A glycine, the middle one of three in a row, marks the site that this 66-residue minibinder faces on its target, a membrane lipoprotein lipid attachment site-containing protein from Bacilli. With no side chains to cover it, the backbone of this stretch of strand lies open to a partner. All structures and binding effects described here are computed, and none is measured.

Target sequence: MKKFIFPLFFVLLLVGCSQSERTLDDELQLELQHLNEEEVKMLLHRNGNFTKEEIEQYYAVLVFDYRVRNGNKFRKLAVQRDFDMDLLMDQVNLDYGRKYMNENGGGEIFRNGSFKRDWDRFIFYAKDFSAEQLQDIFETYKLNISWTDSEGHFKEQTIFAGQNFQDRRGE

Starting binder: GYLEELEKAAEALMKKYNESYDAKFALNDLMRILKNEYAKAIVADDDEAEERLEKLILRVNKVMGQ

Modelled complex:
């Protein structure tokens, strides 16, 4: 009976050791926030129809931030946003839609060129949107991620970014 | 082509980066485009575009202080 037990335990230990180094260590935020001071100043400069207080109340910024902390361990790590911005834009008040901004993004790669982080601050006229309406729009938003693992195998994954959406305008 | 146009636009904006809000915001928006094209180049196995975009992105990051 002892011989039968040894082979079983040995096999279980070998299987358990092989998978932990292939997983992306990532983090995603999608939040609606108030404009920061520089964004308010920029909109005041570009938009002569609203006071500072009206800009602060009527506009908001969609903050997107996605990072991969262990991306340097993979080859060919690529991240593509698949956000249907037309779905949002078709519901923005047409009188004020031209006054929103999608200009304030940035990103990082490791020195070896591998993906590290992508972020964006998308400003729009948000006055007429409830959190529920925005959740419905953003639930279609996704990230398509691809990489080559340490064994040379091509990998893909889809993240539905809107599942993490938080409306922070009340904070 | 399109990649050459992106490279020229990035060079012009990097030179102006510290001179105006408009240049800072334009280069940030261009960086979003560069990253998208970089990801497309990787997925398409376009090694020339991948290498050029990687080098350009790293230069833009350095100018932006990232």
């Amino acid at each position: 009976m002892k011989k039968f037990i040894f082979p079983l335990f040995f096999v279980l230990l070998l299987v358990g050791c092989s998978q932990s180094e292939r997983t992306l260590d990532d983090e995603l935020q999608l939040e609606l926030q108030h404009l920061n001071e520089e964004e308010v100043k920029m909109l005041l400069h570009r938009n002569g129809n609203f006071t500072k207080e009206e800009i602060e109340q009527y506009y908001a910024v969609l903050v997107f931030d996605y990072r991969v902390r262990n991306g340097n361990k993979f080859r060919k790590l690529a991240v593509q946003r698949d956000f249907d911005m037309d779905l949002l834009m078709d519901q923005v008040n047409l009188d004020y839609g031209r006054k929103y901004m999608n200009e304030n993004g940035g990103g990082e790669i490791f020195r070896n060129g591998s993906f590290k982080r992508d972020w964006d601050r998308f400003i729009f006229y948000a006055k007429d949107f409830s959190a529920e309406q925005l959740q419905d729009i953003f639930e279609t938003y996704k990230l398509n991620i691809s990489w080559t693992d340490s064994e040379g195998h091509f990998k893909e994954q889809t993240i539905f970014a809107g599942q993490n959406f938080q409306d922070r305008r009340g904070e | 082509g399109y990649l050459e146009e992106l490279e020229k636009a990035a060079e012009a904006l990097m030179k102006k980066y510290n001179e105006s809000y408009d240049a800072k915001f334009a280069l940030n928006d261009l960086m979003r485009i560069l990253k998208n094209e970089y990801a497309k180049a990787i997925v398409a196995d376009d090694d020339e575009a991948e290498e050029r975009l990687e080098k350009l992105i790293l230069r833009v990051n350095k100018v932006m202080g990232q």

The starting design meets the target mainly through helix 2, with help from helix 3. Each variant is made from the best design so far and compared with it. Residues belong to the binder unless identified as the target's.

## Asp29 and Asp47

The variant p.Asp29Glu/p.Asp47Pro is computed to be strongly unfavorable, and no reliable binding mode emerges. In the starting design, Asp29 on helix 2 grazes target Asn102, while Asp47 on helix 3 forms a salt bridge with target Lys76. Proline removes that charge and restricts the backbone, and glutamate pushes the other carboxylate farther out. Either could be responsible.

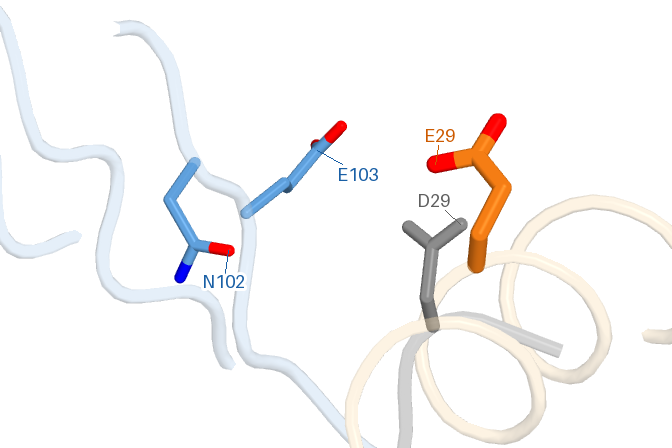
The replacement p.Asp29Glu near target Asn102 and Glu103, with the old side chain gray, the new one orange and target residues blue. These views use one predicted model apiece and draw its polar contacts as dashes; the text goes by what most predictions agree on, which may be fewer bonds.

## Arg32 and Val43

For p.Arg32Asn/p.Val43Phe, the predicted effect is strongly negative. Both positions lie on helix 2, where Arg32 rests against target Arg81 and Val43 skims target Ala78, Gln80 and Ser146. The variant cannot be placed with confidence. Asparagine may be too short to replace arginine's long packing surface, or phenylalanine too bulky for valine's place.

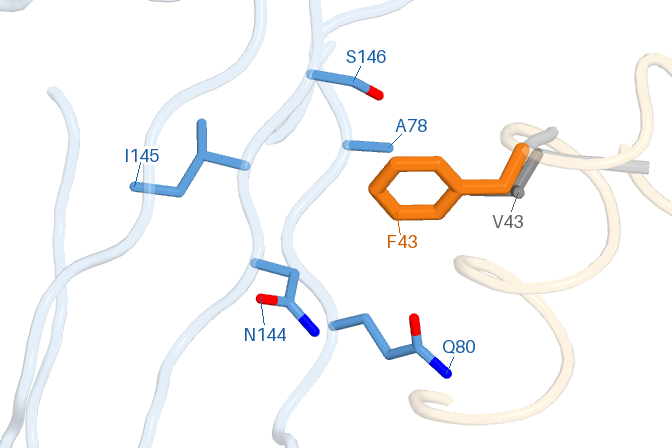
The replacement p.Val43Phe with target Ala78, Gln80 and Ser146.

## Tyr21 and Leu58

The pair p.Tyr21Phe/p.Leu58Phe is computed to be very unfavorable, leaving the binder's position uncertain. Phenylalanine lacks the hydroxyl that lets Tyr21, on helix 2, hydrogen-bond to target Glu38. Leu58 has no lasting target contact, though a ring there might disturb how helix 3 packs. The two effects cannot be separated.

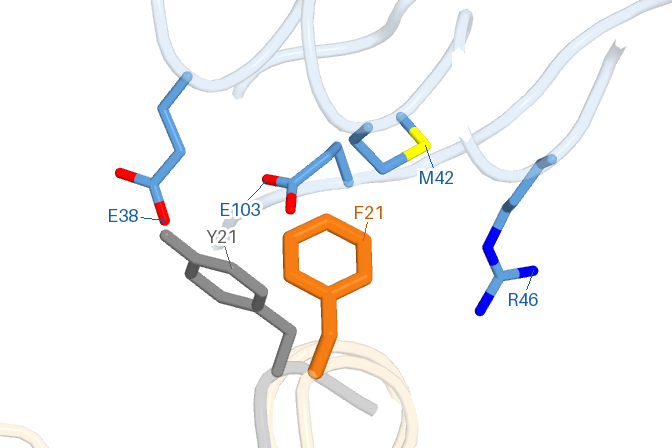
The replacement p.Tyr21Phe among target Glu38, Met42, Arg46 and Glu103.

## Tyr21 and Lys40

With p.Tyr21Asn/p.Lys40Ser, the predicted effect is negative by a wide margin, and no dependable complex results. Asparagine can form hydrogen bonds but may not reach target Glu38 as tyrosine does. Lys40 only brushes target Gln80, yet serine there costs a positive charge and suits helix 2 less well.

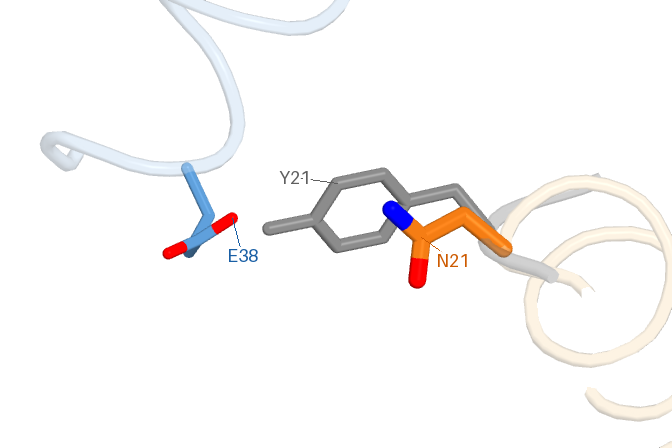
The replacement p.Tyr21Asn beside target Glu38, with the variant laid onto the earlier design's pose.

## Asp29 and Ile42

The variant p.Asp29Glu/p.Ile42Tyr is computed to be strongly unfavorable. Ile42, late in helix 2, sits against target Lys76 and Ala78, where tyrosine may need more room than is available. However, both variants containing Glu29 lack a credible binding mode, so the longer acid near target Asn102 is also a suspect.

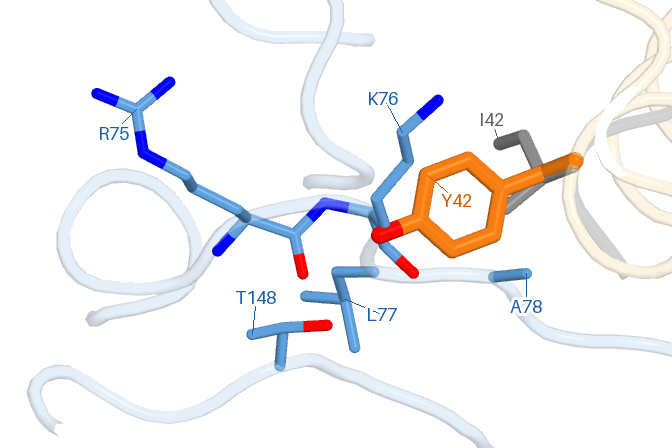
The replacement p.Ile42Tyr near target Lys76 and Ala78, with the variant superimposed on the earlier design's pose.

## Glu54 and Leu58

The predicted effect of p.Glu54Gln/p.Leu58Glu is negative, and the complex is no longer well defined. Glu54 lightly touches target Ile109, Arg111, Asn112 and Gly113, and glutamine gives up any attraction to that arginine. Glutamate at 58 puts a charge in a hydrophobic position of helix 3. With both phenylalanine and glutamate appearing in poorer variants, leucine's size and character may matter together.

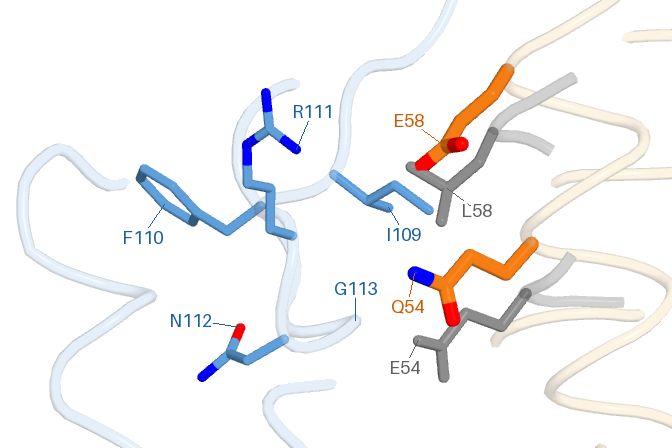
The replacements p.Glu54Gln/p.Leu58Glu beside target residues Ile109 through Gly113.

## Lys40 and Met64

The combination p.Lys40Arg/p.Met64Lys is computed to be strongly favorable. Met64, near the end of helix 3, only grazes target Gly105, whereas lysine hydrogen-bonds to that glycine's backbone. An amino group on a flexible chain is a natural partner for an exposed carbonyl. Arg40 stays as marginal to target Gln80 as lysine was. Elsewhere, Phe25 gains packing against target Arg98, and Asp29 a hydrogen bond to target Tyr100.

The contacts point toward Lys64, although neither replacement is tested alone. Both are carried forward.

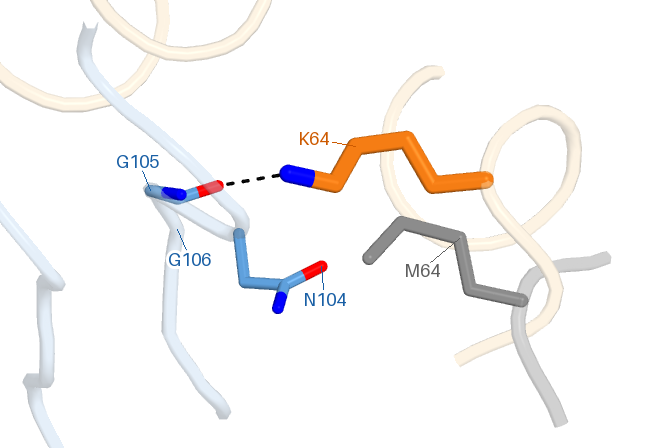
The replacement p.Met64Lys with target Asn104, Gly105 and Gly106.

## Met31 and Glu48

For p.Met31Phe/p.Glu48Ala, the predicted effect is positive. On helix 2, methionine's faint contact with target Gly106 gives way to a ring lying against target Gly105 and Gly106. Glycines leave a flat stretch of backbone that an aromatic face can cover, which plausibly explains the gain. Position 48 on helix 3 has no persistent target contact with either side chain, though alanine may steady the helix.

Lys24 now packs against target Glu103 and Lys35 hydrogen-bonds to the backbone of target Trp119, while Phe25 leaves target Arg98. This variant becomes the best design so far.

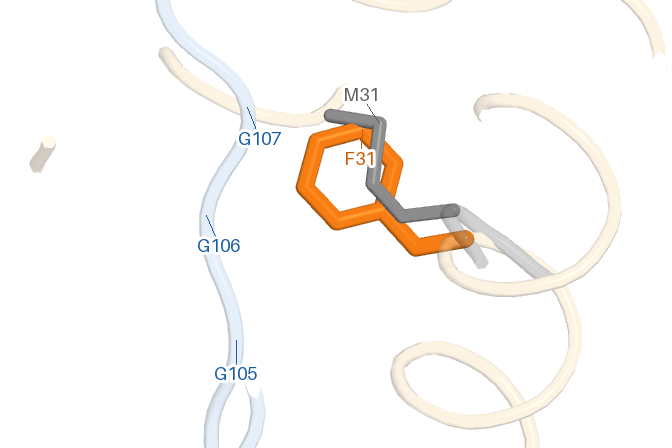
The replacement p.Met31Phe with target Gly105, Gly106 and Gly107.

## Lys24 and Asn36

The variant p.Lys24Glu/p.Asn36Asp is computed to be highly unfavorable, with no trustworthy placement. Lys24 forms a salt bridge with target Glu103, so glutamate would turn attraction into repulsion. Asn36 packs against target Gln80 and hydrogen-bonds to the backbone of target Arg81. Aspartate keeps the shape but loses the amide's ability to donate a hydrogen bond. Both changes on helix 2 could contribute.

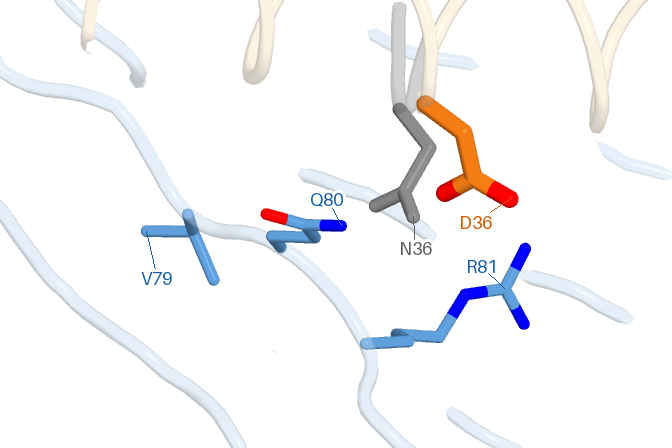
The replacement p.Asn36Asp beside target Val79, Gln80 and Arg81.

## Tyr21 and Phe25

The predicted effect of p.Tyr21Phe/p.Phe25Met is negative. Phe21 keeps tyrosine's packing against target Met42 and Arg46 and adds target Glu103, so in this background the hydroxyl is not needed to hold a binding mode. Phe25 spans target Met42, Met101 and Glu103, but methionine retains only target Met101. The narrower chain probably covers this patch less well than a ring. Phe31 also loses its packing on target Gly105, and Lys64 its hydrogen bond to target Asn104.

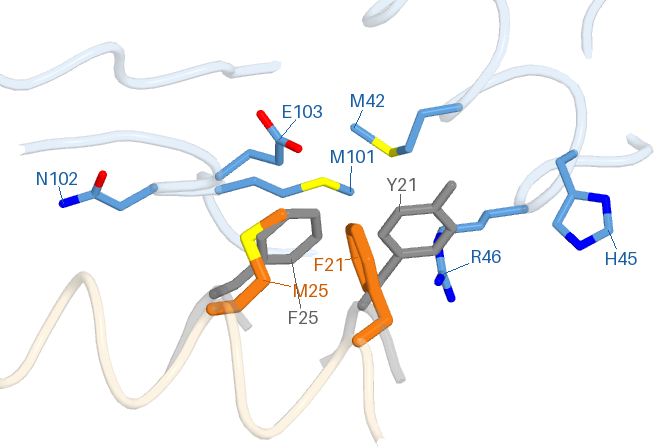
The replacements p.Tyr21Phe/p.Phe25Met with target Met42, Arg46, Met101 and Glu103.

## Asn28 and Lys35

The pair p.Asn28Phe/p.Lys35Ser is computed to be strongly unfavorable, and the binder finds no convincing position. Asn28 hydrogen-bonds to the backbone of target Asn102 and Glu103, which a phenyl ring cannot do. Lys35, despite the like charge of nearby target Arg81, forms salt bridges with target Asp118 and Asp120 and hydrogen bonds to the backbone of target Gly106 and Trp119. Serine has neither the reach nor the charge. Either loss from the middle of helix 2 might suffice.

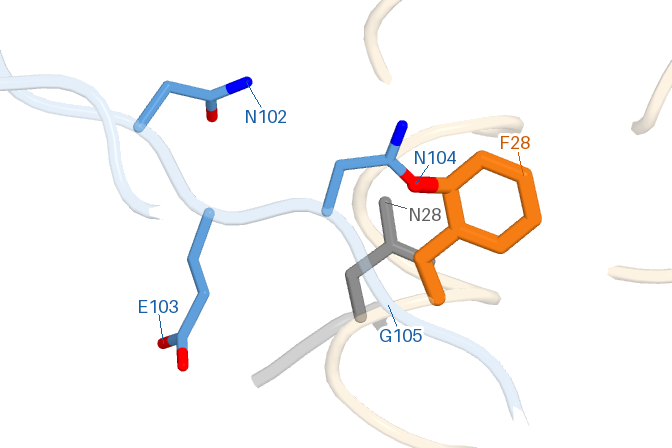
The replacement p.Asn28Phe with target residues Asn102 through Gly105.

## Asp22 and Lys64

With p.Asp22Glu/p.Lys64Ala, the predicted effect is negative. Glutamate on helix 2 preserves aspartate's salt bridge with target Arg46. Alanine, by contrast, merely grazes target Asn104 and Gly105, to which Lys64 hydrogen-bonds. Losing those bonds is the likelier cause, consistent with the earlier gain when lysine arrives.

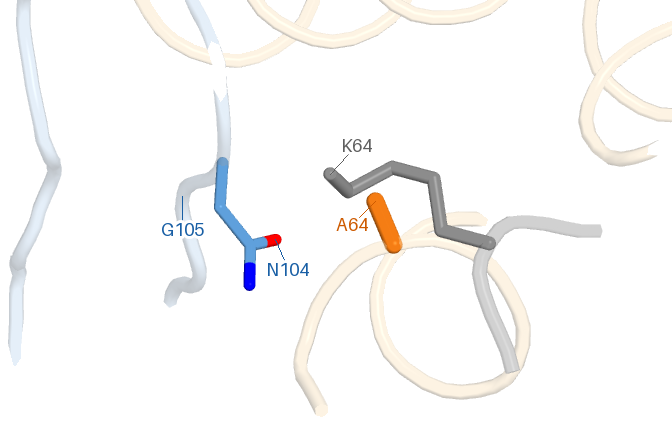
The replacement p.Lys64Ala near target Asn104 and Gly105.

## Asn28 and Phe31

The variant p.Asn28Asp/p.Phe31Pro is computed to be very unfavorable and yields no reliable complex. Aspartate cannot donate hydrogen bonds to the backbone of target Asn102 and Glu103 as asparagine can, and it brings a negative charge near that glutamate. Proline removes the ring from target Gly105 and Gly106 and probably kinks helix 2.

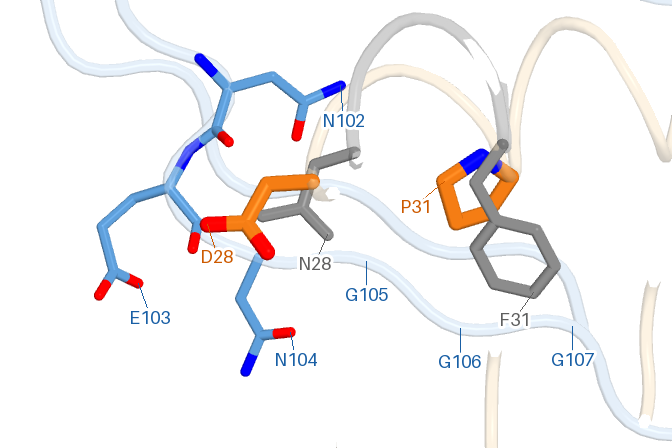
The replacements p.Asn28Asp/p.Phe31Pro along target Asn102 through Gly107, with the variant laid onto the earlier design's pose.

## Lys24 and Ala39

For p.Lys24Met/p.Ala39Leu, the predicted effect is strongly negative, and the binding mode becomes uncertain. Methionine resembles lysine in length but cannot form the salt bridge with target Glu103. Ala39 already touches target Ala78 and Gln80 with just a methyl group, so leucine may wedge helix 2 away from that strand.

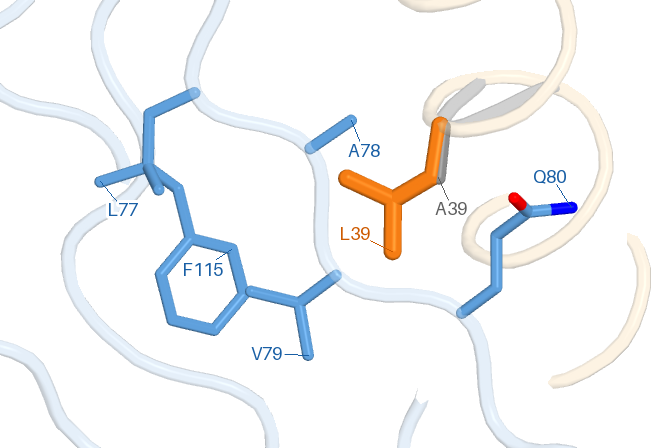
The replacement p.Ala39Leu near target Ala78 and Gln80, with the variant superimposed on the earlier design's pose.

## Lys35 and Asp45

The combination p.Lys35Leu/p.Asp45Gly is computed to be strongly unfavorable. Leucine packs against target Gly107 but replaces none of lysine's backbone hydrogen bonds or its salt bridges with target Asp118 and Asp120. Glycine, in the loop after helix 2, gives up a salt bridge with target Lys76.

The binder shifts. Ile57 gains packing on target Ile109, but Arg32 comes close to the like charge of target Arg81, Tyr21 leaves target Arg46, and Lys24 leaves target Glu103. Together with the serine variant, this suggests that Lys35 helps anchor the helix.

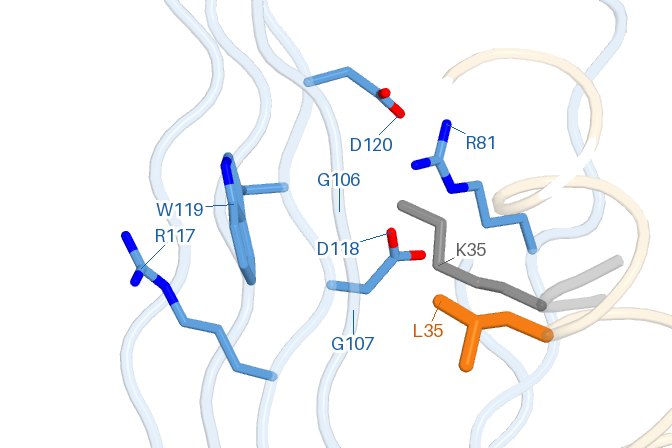
The replacement p.Lys35Leu among target Arg81, Gly106, Gly107, Asp118, Trp119 and Asp120.

## Glu11 and Asn61

The predicted effect of p.Glu11Asp/p.Asn61Gln is positive, and both replacements are kept. Position 11 on helix 1 makes no steady target contact before or after. On helix 3, Gln61 preserves asparagine's hydrogen bond to the backbone of target Gly107 and also packs against target Phe110. Its extra methylene plausibly allows it to do both.

Tyr38 gains packing on target Ile109 and Phe110, and Lys35 on target Ile109, from which Glu54 withdraws. Better coverage of this hydrophobic loop may underlie the improvement.

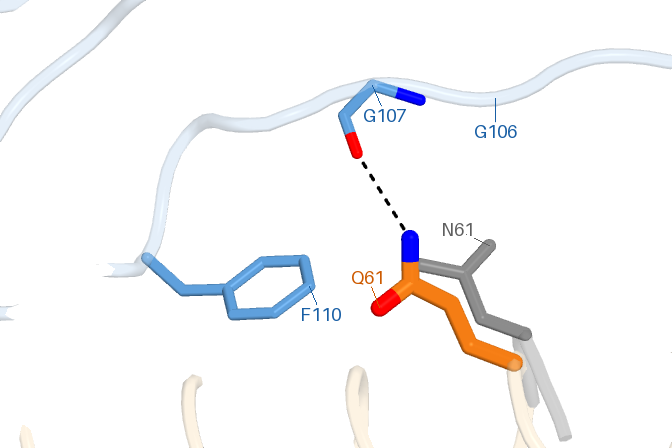
The replacement p.Asn61Gln with target Gly106, Gly107 and Phe110.

## Asp29 and Lys64

The variant p.Asp29Leu/p.Lys64Leu is computed to be highly unfavorable. Asp29 packs against and hydrogen-bonds to target Tyr100, while Lys64 bonds to target Asn104 and Gly105. Neither leucine keeps a stable target contact, as might be expected of hydrocarbon facing polar partners.

The binder moves, bringing Phe25 onto target Asn102, Asn28 onto target Gly105 and Phe31 onto target Gly107. That packing apparently does not offset the lost polar contacts, which include Asn28's hydrogen bonds to target Asn102 and Lys24's salt bridge with target Glu103.

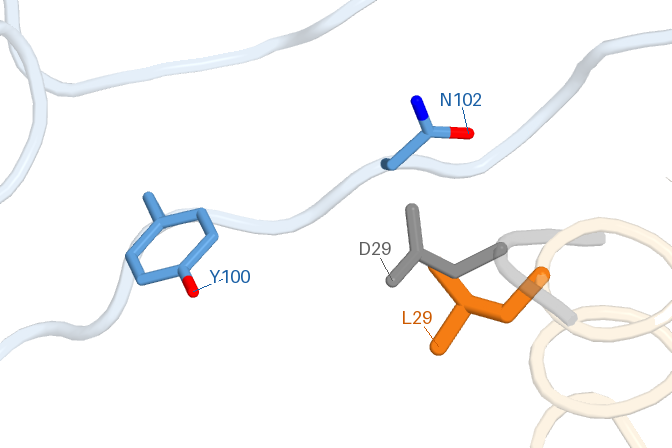
The replacement p.Asp29Leu beside target Tyr100 and Asn102.

## Ala26 and Asn36

With p.Ala26Phe/p.Asn36Met, the predicted effect is negative. Ala26 on helix 2 makes no regular target contact, and phenylalanine only brushes target Arg98. Methionine loses asparagine's packing on target Gln80 and Arg81 and its hydrogen bond to the latter's backbone. Val43 gains packing on target Gln80, but Ala39 loses it, and Arg32 leaves target Arg81. The missing amide is the more likely cause.

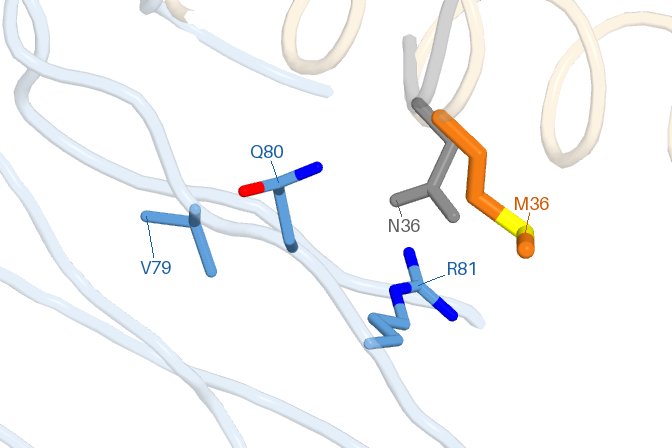
The replacement p.Asn36Met with target Val79, Gln80 and Arg81.

## Ala26 and Asp45

The pair p.Ala26Val/p.Asp45Asn is computed to be essentially neutral and is not adopted. Valine, like alanine, makes no lasting target contact. Asparagine reduces the salt bridge with target Lys76 to a glancing touch, perhaps at little cost because Asp47 and Glu50 also pair with that lysine. This suggests that the earlier p.Lys35Leu/p.Asp45Gly penalty comes from more than the lost charge at 45.

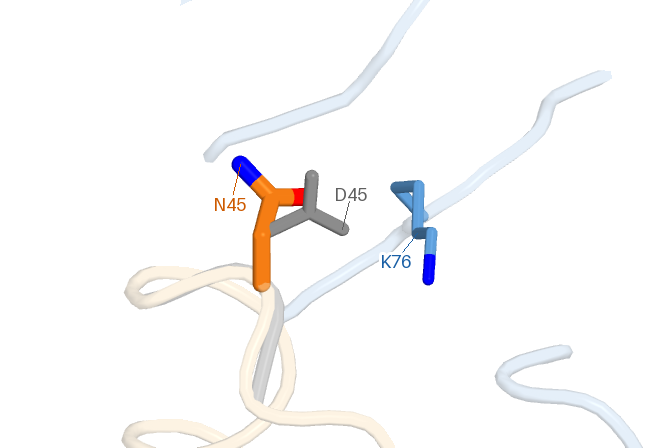
The replacement p.Asp45Asn beside target Lys76.

## The resulting design

The best design overall carries p.Glu11Asp/p.Met31Phe/p.Lys40Arg/p.Glu48Ala/p.Asn61Gln/p.Met64Lys. It is computed to be far more favorable than the start, and its interface is predicted with confidence.

Final binder: GYLEELEKAADALMKKYNESYDAKFALNDLFRILKNEYARAIVADDDAAEERLEKLILRVQKVKGQ

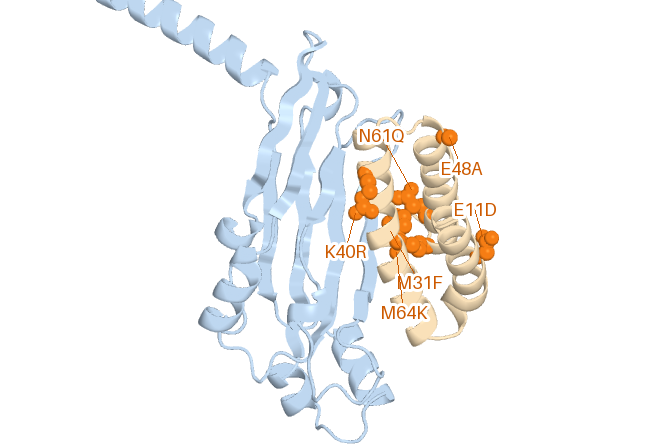
The whole final complex, with the target pale blue, the binder pale orange and side chains that differ from the start as orange spheres.

## What this target wants

Because replacements come in pairs, the preferences at single positions are inferences. Above all, the predictions favor hydrogen-bond donors facing the target's exposed backbone: Asn28 at target Asn102 and Glu103, Asn36 at target Arg81, Gln61 at target Gly107, and Lys64 at target Gly105. Lys35 combines this role with salt bridges to target Asp118 and Asp120. They also favor a positive charge at 24 for target Glu103, an acid at 22 for target Arg46, a short acid at 29 for target Tyr100, and acids around target Lys76, of which Asp45 appears dispensable.

The favored packing comes from rings: Tyr21 and Phe25 over target Met42, Phe31 on target Gly105 and Gly106, and Tyr38 on target Ile109 and Phe110. Ile57 and Leu58 also meet target Phe110, and Arg32 lies along target Arg81.

The predictions weigh against hydrophobic substitutes for the polar anchors, acids in place of Lys24, Asn28 or Asn36, proline in the contacting helices, and added bulk at 39, 42 or 43, where helix 2 runs close to target Ala78.